Client: The target is a DUF3630 family protein from an unclassified Okeania.

Target sequence: MTQQQIATSPGLLEQLQELLQHPDFGFDVEIEQLTGATIYTFDTERSNFDLILESQSAILMQYYFIPSPDGEIDYWDVEFKKAHQIESVQKFLDLIK

Starting antibody Fv: VH: QVQLQQPGTDLVKPGASVKLSCKASGYTFTRLFMHWVKQRPGQGLEWIGNIYPGNGDINQNEKFKNKATLTVDKSSSTAYMHLSSLTSEDSAVYYCAILGVRKSYWGQGTTLTVSS VL: DIVMTQSQKFMSTSVGDRVSVTCKASQNIYLYLAWYQQKPGQSPKALIYSTSVRYSGVPDRFTGSGSGTDFTLTISDVQSEDLTEYFCEQKFSEVRTFGGGTKLEIK

Consultant: All structures and outcomes here are inferred from computed predictions, not measured.

Client: Numbering each chain sequentially, with H: for heavy, L: for light and no prefix for the target, what does H:Y52H+H:G100A+L:Y32S do?

Consultant: The modelled interface deteriorates sharply, leaving no reliable binding arrangement. In the starting design, H:Y52 rests against Y64, H:G100 only grazes the target, and L:Y32 hydrogen-bonds to D50 while lying against I52 and M61. Serine is probably too short for that double job, but the changes cannot be separated.

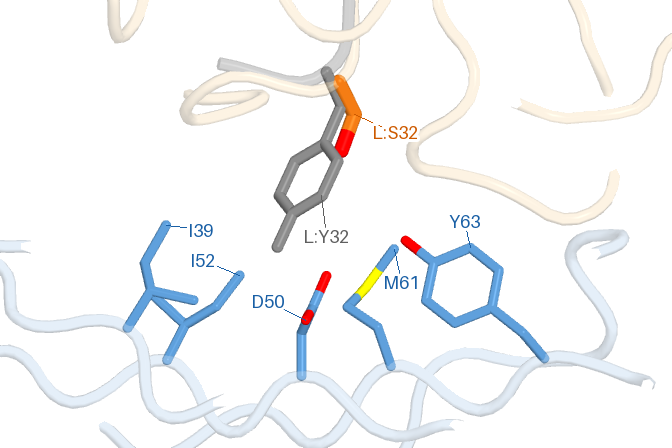
L:Y32S near D50, I52 and M61, with the old side chain gray, the new one orange and target residues blue. Here and below, any dashes link polar atoms that lie close in one sampled model; some don't hold up in repeat predictions, and the text doesn't count them.

Client: What about H:G100N+H:V101S?

Consultant: The modelled interface deteriorates. Asparagine reaches I66 and D77, and serine keeps the backbone hydrogen bond to V78. However, valine's packing against Y63 and V78 disappears, as does its backbone bond to D77. Those losses may outweigh what asparagine adds.

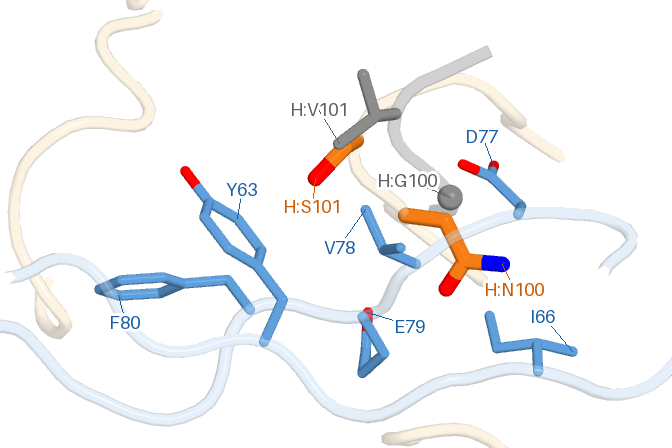
H:G100N+H:V101S with Y63, I66, D77 and V78.

Client: And H:Y52L+L:I29V?

Consultant: Here too the modelled interface deteriorates. Leucine meets Y64 as tyrosine does, and L:29 has no consistent target contact with either side chain. Elsewhere, L:L31 trades I39 for E32 and L:E94 stops packing against K82. The contacts give no clear cause.

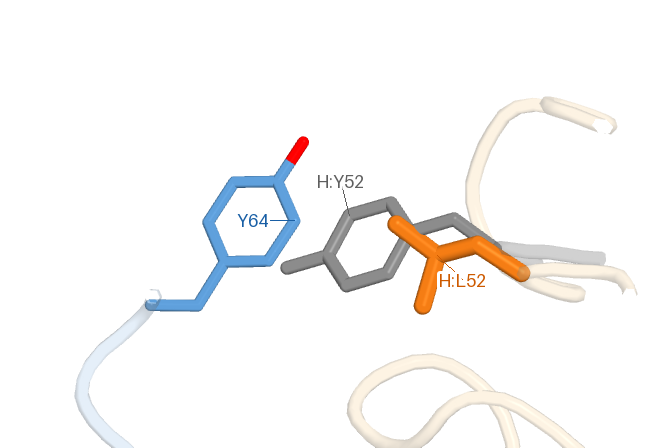
H:Y52L beside Y64.

Client: How does H:Y52G+H:G100T+L:Y32Q fare?

Consultant: The modelled interface deteriorates badly, and the antibody cannot be placed with confidence. Glycine leaves no side chain to meet Y64. Glutamine at L:32 can form hydrogen bonds but offers I52 and M61 no ring. Either loss could matter, as could the branched threonine at H:100.

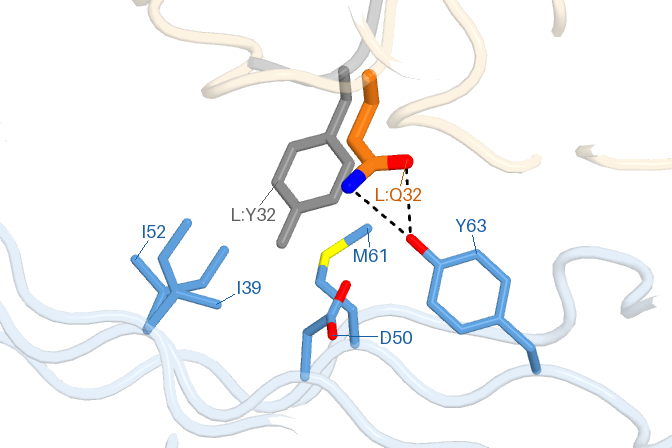
L:Y32Q among D50, I52 and M61.

Client: What happens with H:D57V+L:Y30L+L:S93T?

Consultant: There is a steep deterioration in the modelled interface, with no dependable pose. H:D57 and L:S93 only brush Y64 and F80, respectively, whereas L:Y30 lies against A37, I52 and E54 and hydrogen-bonds to E54. Leucine cannot make that bond, so it is the likeliest suspect.

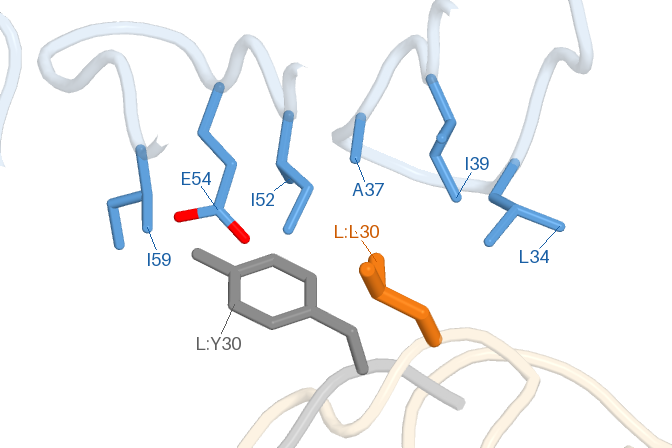
L:Y30L with A37, I52 and E54.

Client: What does H:V101R do?

Consultant: The modelled interface holds about level, so the starting design remains the incumbent. Arginine keeps the backbone bonds to D77 and V78 and the packing against V78, adding a hydrogen bond to N48 and a salt bridge to D50. The Y63 contact goes, along with H:F33's backbone bond to E79. Gains and losses seem to cancel.

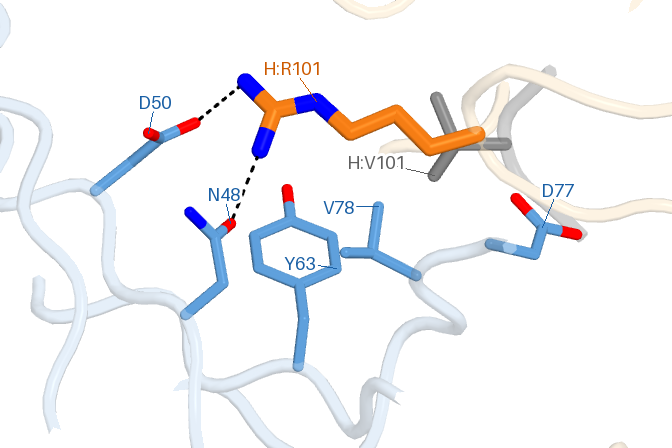
H:V101R with N48, D50, Y63 and V78.

Client: And H:G100L?

Consultant: The modelled interface improves, and this variant becomes the incumbent. Where glycine hardly reaches the target, leucine in this CDR-H3 position fits against P69, D77 and E79, plausibly filling empty space. H:K103 also gains salt bridges to D70 and E72. The gain comes despite H:H35 losing its bond to E79, H:Y52 leaving Y64 and H:K103 leaving W76.

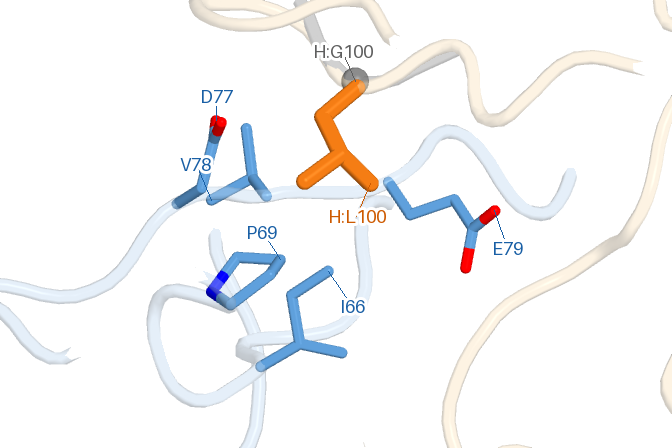
H:G100L near P69, D77 and E79.

Client: With that carried forward, what about H:R31F+H:Y105M?

Consultant: Against the new incumbent, the modelled interface deteriorates. Phenylalanine keeps arginine's contact with P67, but methionine fails to hold tyrosine's contact with P69. H:L100 also loses P69, and H:K103 loses its bridges to D70 and E72. Removing the H:105 ring may be responsible, though it is not isolated.

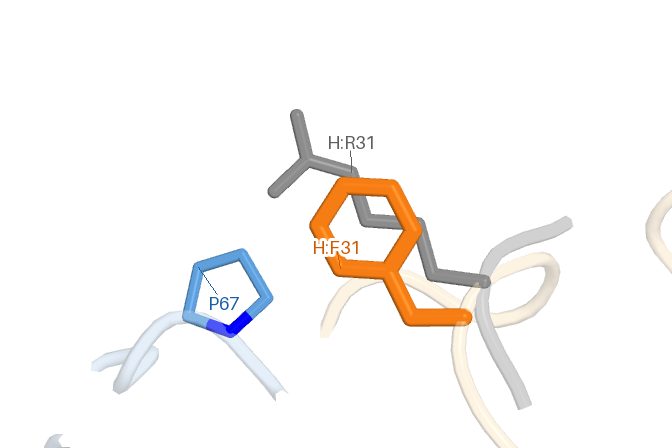
H:R31F beside P67.

Client: How about H:Y105R+L:Y30L+L:Y32R?

Consultant: The modelled interface deteriorates severely, and no trustworthy pose emerges. The variant removes the ring that meets P69 and the CDR-L1 tyrosines that bond to E54 and D50. Arginine could in principle pair with D50, but it is probably a poor substitute against nonpolar I52 and M61.

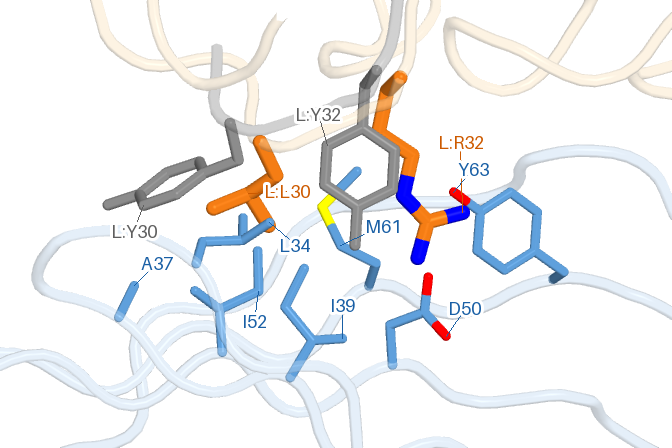
L:Y30L+L:Y32R laid onto the earlier design's pose, with A37, D50, I52 and M61.

Client: What comes of H:R31F+H:L32V?

Consultant: This pair improves the modelled interface and is carried forward. H:F31 keeps P67 and adds a backbone hydrogen bond to Y64, while the smaller H:V32 keeps I66 but releases P69. H:V2, H:Y27 and H:L100 now gather against W76.

H:L100's P69 contact and H:K103's bridges to D70 and E72 vanish here too, so losing them need not be harmful. Burying the broad W76 ring may be the benefit. Since H:R31F also appears in a poorer variant, its effect needs reading alongside its partner change.

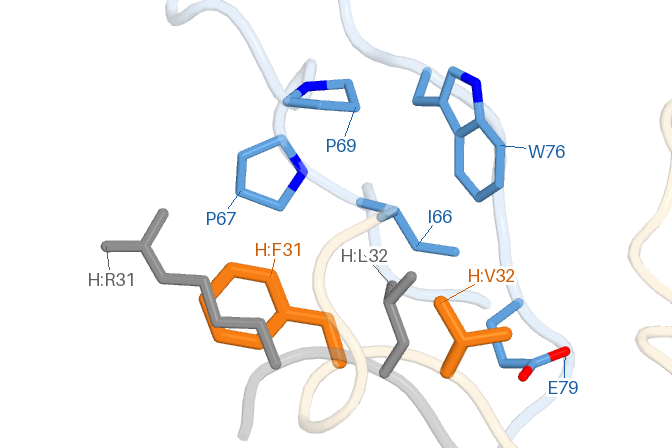
H:R31F+H:L32V with I66, P67, P69 and W76.

Client: What is the result of L:Y30M+L:L31I?

Consultant: A large deterioration of the modelled interface. Methionine still reaches I52 and E54, but loses tyrosine's contacts with L34 and A37 and its hydrogen bond to E54. Isoleucine at L:31 keeps I39 and adds L34, so the missing tyrosine is the more plausible cause.

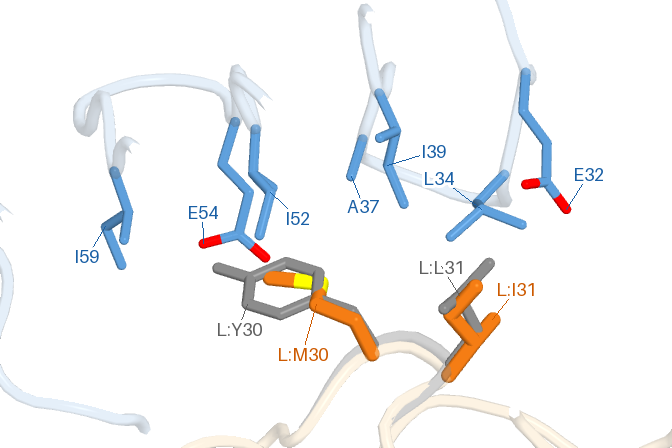
L:Y30M+L:L31I with L34, A37, I39, I52 and E54.

Client: And H:Y52L+H:K103R+L:L31K?

Consultant: The modelled interface improves, making this the incumbent. H:R103 preserves lysine's contacts with W76 and D77 and adds a salt bridge to D77. L:K31 still lies against I39, as lysine's long carbon chain allows, and forms a salt bridge to E32. H:F31 gains I66, while H:L52 only skims Y64. Pairing with acidic residues without sacrificing packing is the likely benefit, though no change earns the credit alone.

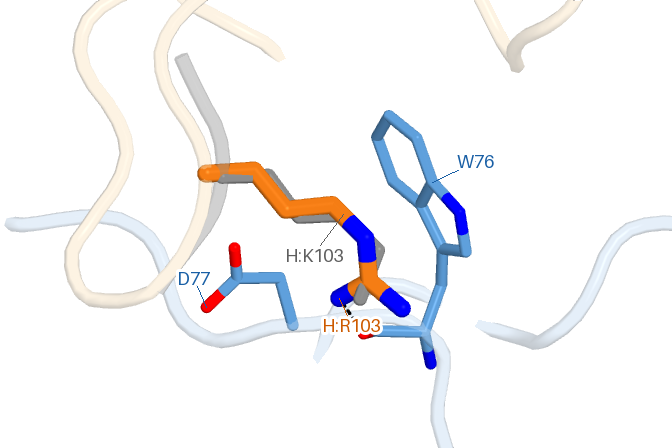
H:K103R beside W76 and D77.

Client: What does H:L100Q+L:Y30H+L:E94I give?

Consultant: The modelled interface deteriorates markedly. Glutamine keeps I66 and D77 but loses W76 and E79, and H:V2 and H:Y27 also leave W76. Histidine retains the E54 hydrogen bond and I52, yet misses L34, A37 and I59, suggesting the bond alone is not enough. Isoleucine keeps F80 but gives up K82 and a hydrogen bond to the A83 backbone. Any of these losses could contribute.

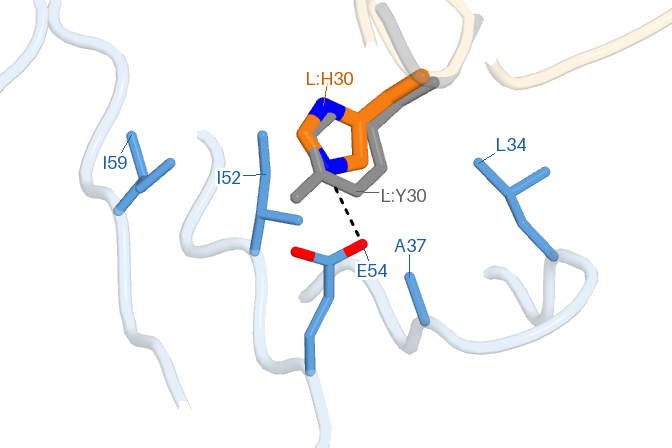
L:Y30H with L34, A37, I52, E54 and I59.

Client: How does H:Y27V+H:L100K turn out?

Consultant: It brings a heavy deterioration in the modelled interface. Valine does not reach W76 as tyrosine does. Lysine forms a salt bridge to D77 but loses leucine's contacts with W76 and E79. H:V2 leaves W76 too, and H:R103's bond to its backbone goes as H:R102 gains one. The added charge apparently cannot make up for uncovering the tryptophan.

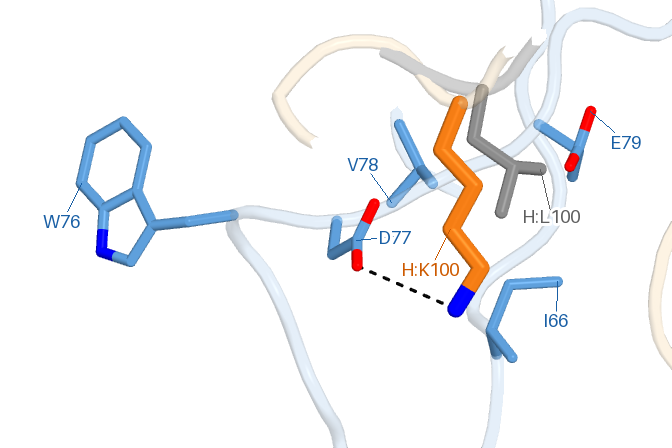
H:L100K with I66, W76, D77 and E79.

Client: What about H:V101L+H:R103Y+L:K31H?

Consultant: The modelled interface deteriorates. H:L101 keeps V78 and gains a backbone bond to D77, but loses Y63. H:Y103 still lies against W76, without the bond to its backbone or the salt bridge to D77. L:H31 keeps I39 and adds L34, but its bridge to E32 becomes a hydrogen bond. Losing the charge pairs is a reasonable explanation, although the Y63 contact may also matter.

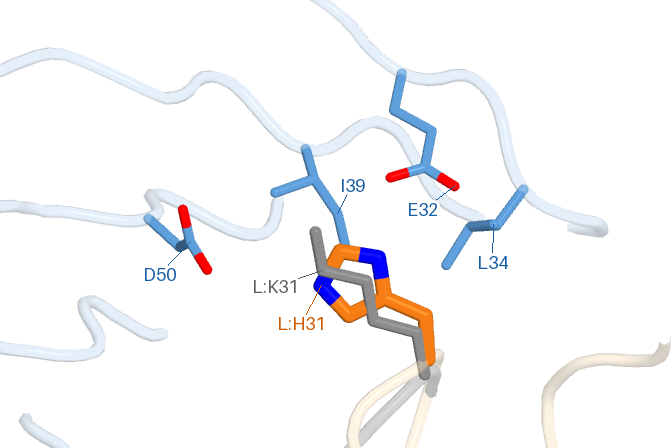
L:K31H with E32, L34 and I39.

Client: Which design comes out best overall?

Consultant: The one carrying H:R31F+H:L32V+H:Y52L+H:G100L+H:K103R+L:L31K. Its modelled interface is greatly improved over the start and is predicted with confidence.

Final sequence: VH: QVQLQQPGTDLVKPGASVKLSCKASGYTFTFVFMHWVKQRPGQGLEWIGNILPGNGDINQNEKFKNKATLTVDKSSSTAYMHLSSLTSEDSAVYYCAILLVRRSYWGQGTTLTVSS VL: DIVMTQSQKFMSTSVGDRVSVTCKASQNIYKYLAWYQQKPGQSPKALIYSTSVRYSGVPDRFTGSGSGTDFTLTISDVQSEDLTEYFCEQKFSEVRTFGGGTKLEIK

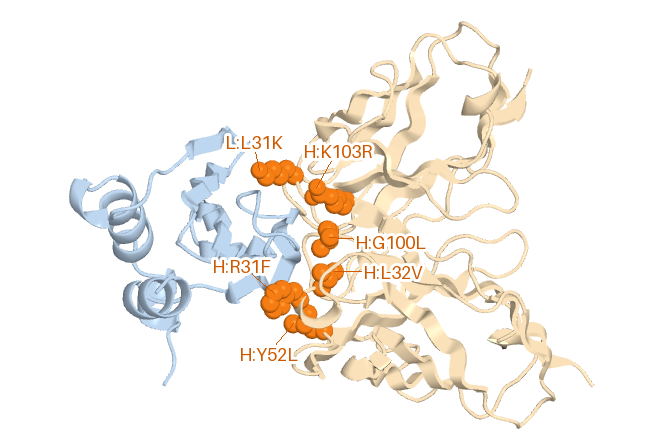
The whole final complex, with the target pale blue, the binder pale orange and side chains differing from the start as orange spheres.

Client: So what does this target want from a binder?

Consultant: On the light chain, the predictions favor tyrosines at L:30 and L:32. Their rings cover a nonpolar strand surface including L34, A37, I52, I59 and M61, while their hydroxyls can bond to E54 and D50. Every variant replacing either fares far worse, though always alongside other changes. L:F92 extends the cover over I59 and M61, and L:E94 meets F80, K82 and A83.

On the heavy chain, they favor leucine at H:100, the only gain traced to a single change, joining H:V2, H:Y27 and H:Y105 around W76. Valine suits H:101 against Y63 and V78, with arginine doing about as well. H:F31 and H:V32 together suit I66 and P67, and H:F33 holds E79.

Long, positive side chains appear useful where they keep their packing while reaching an acid, as with H:R103 at D77 and L:K31 at E32. The predictions argue against replacing the CDR-L1 tyrosines, putting polar or charged residues at H:100, or trading the cover over W76 for a salt bridge.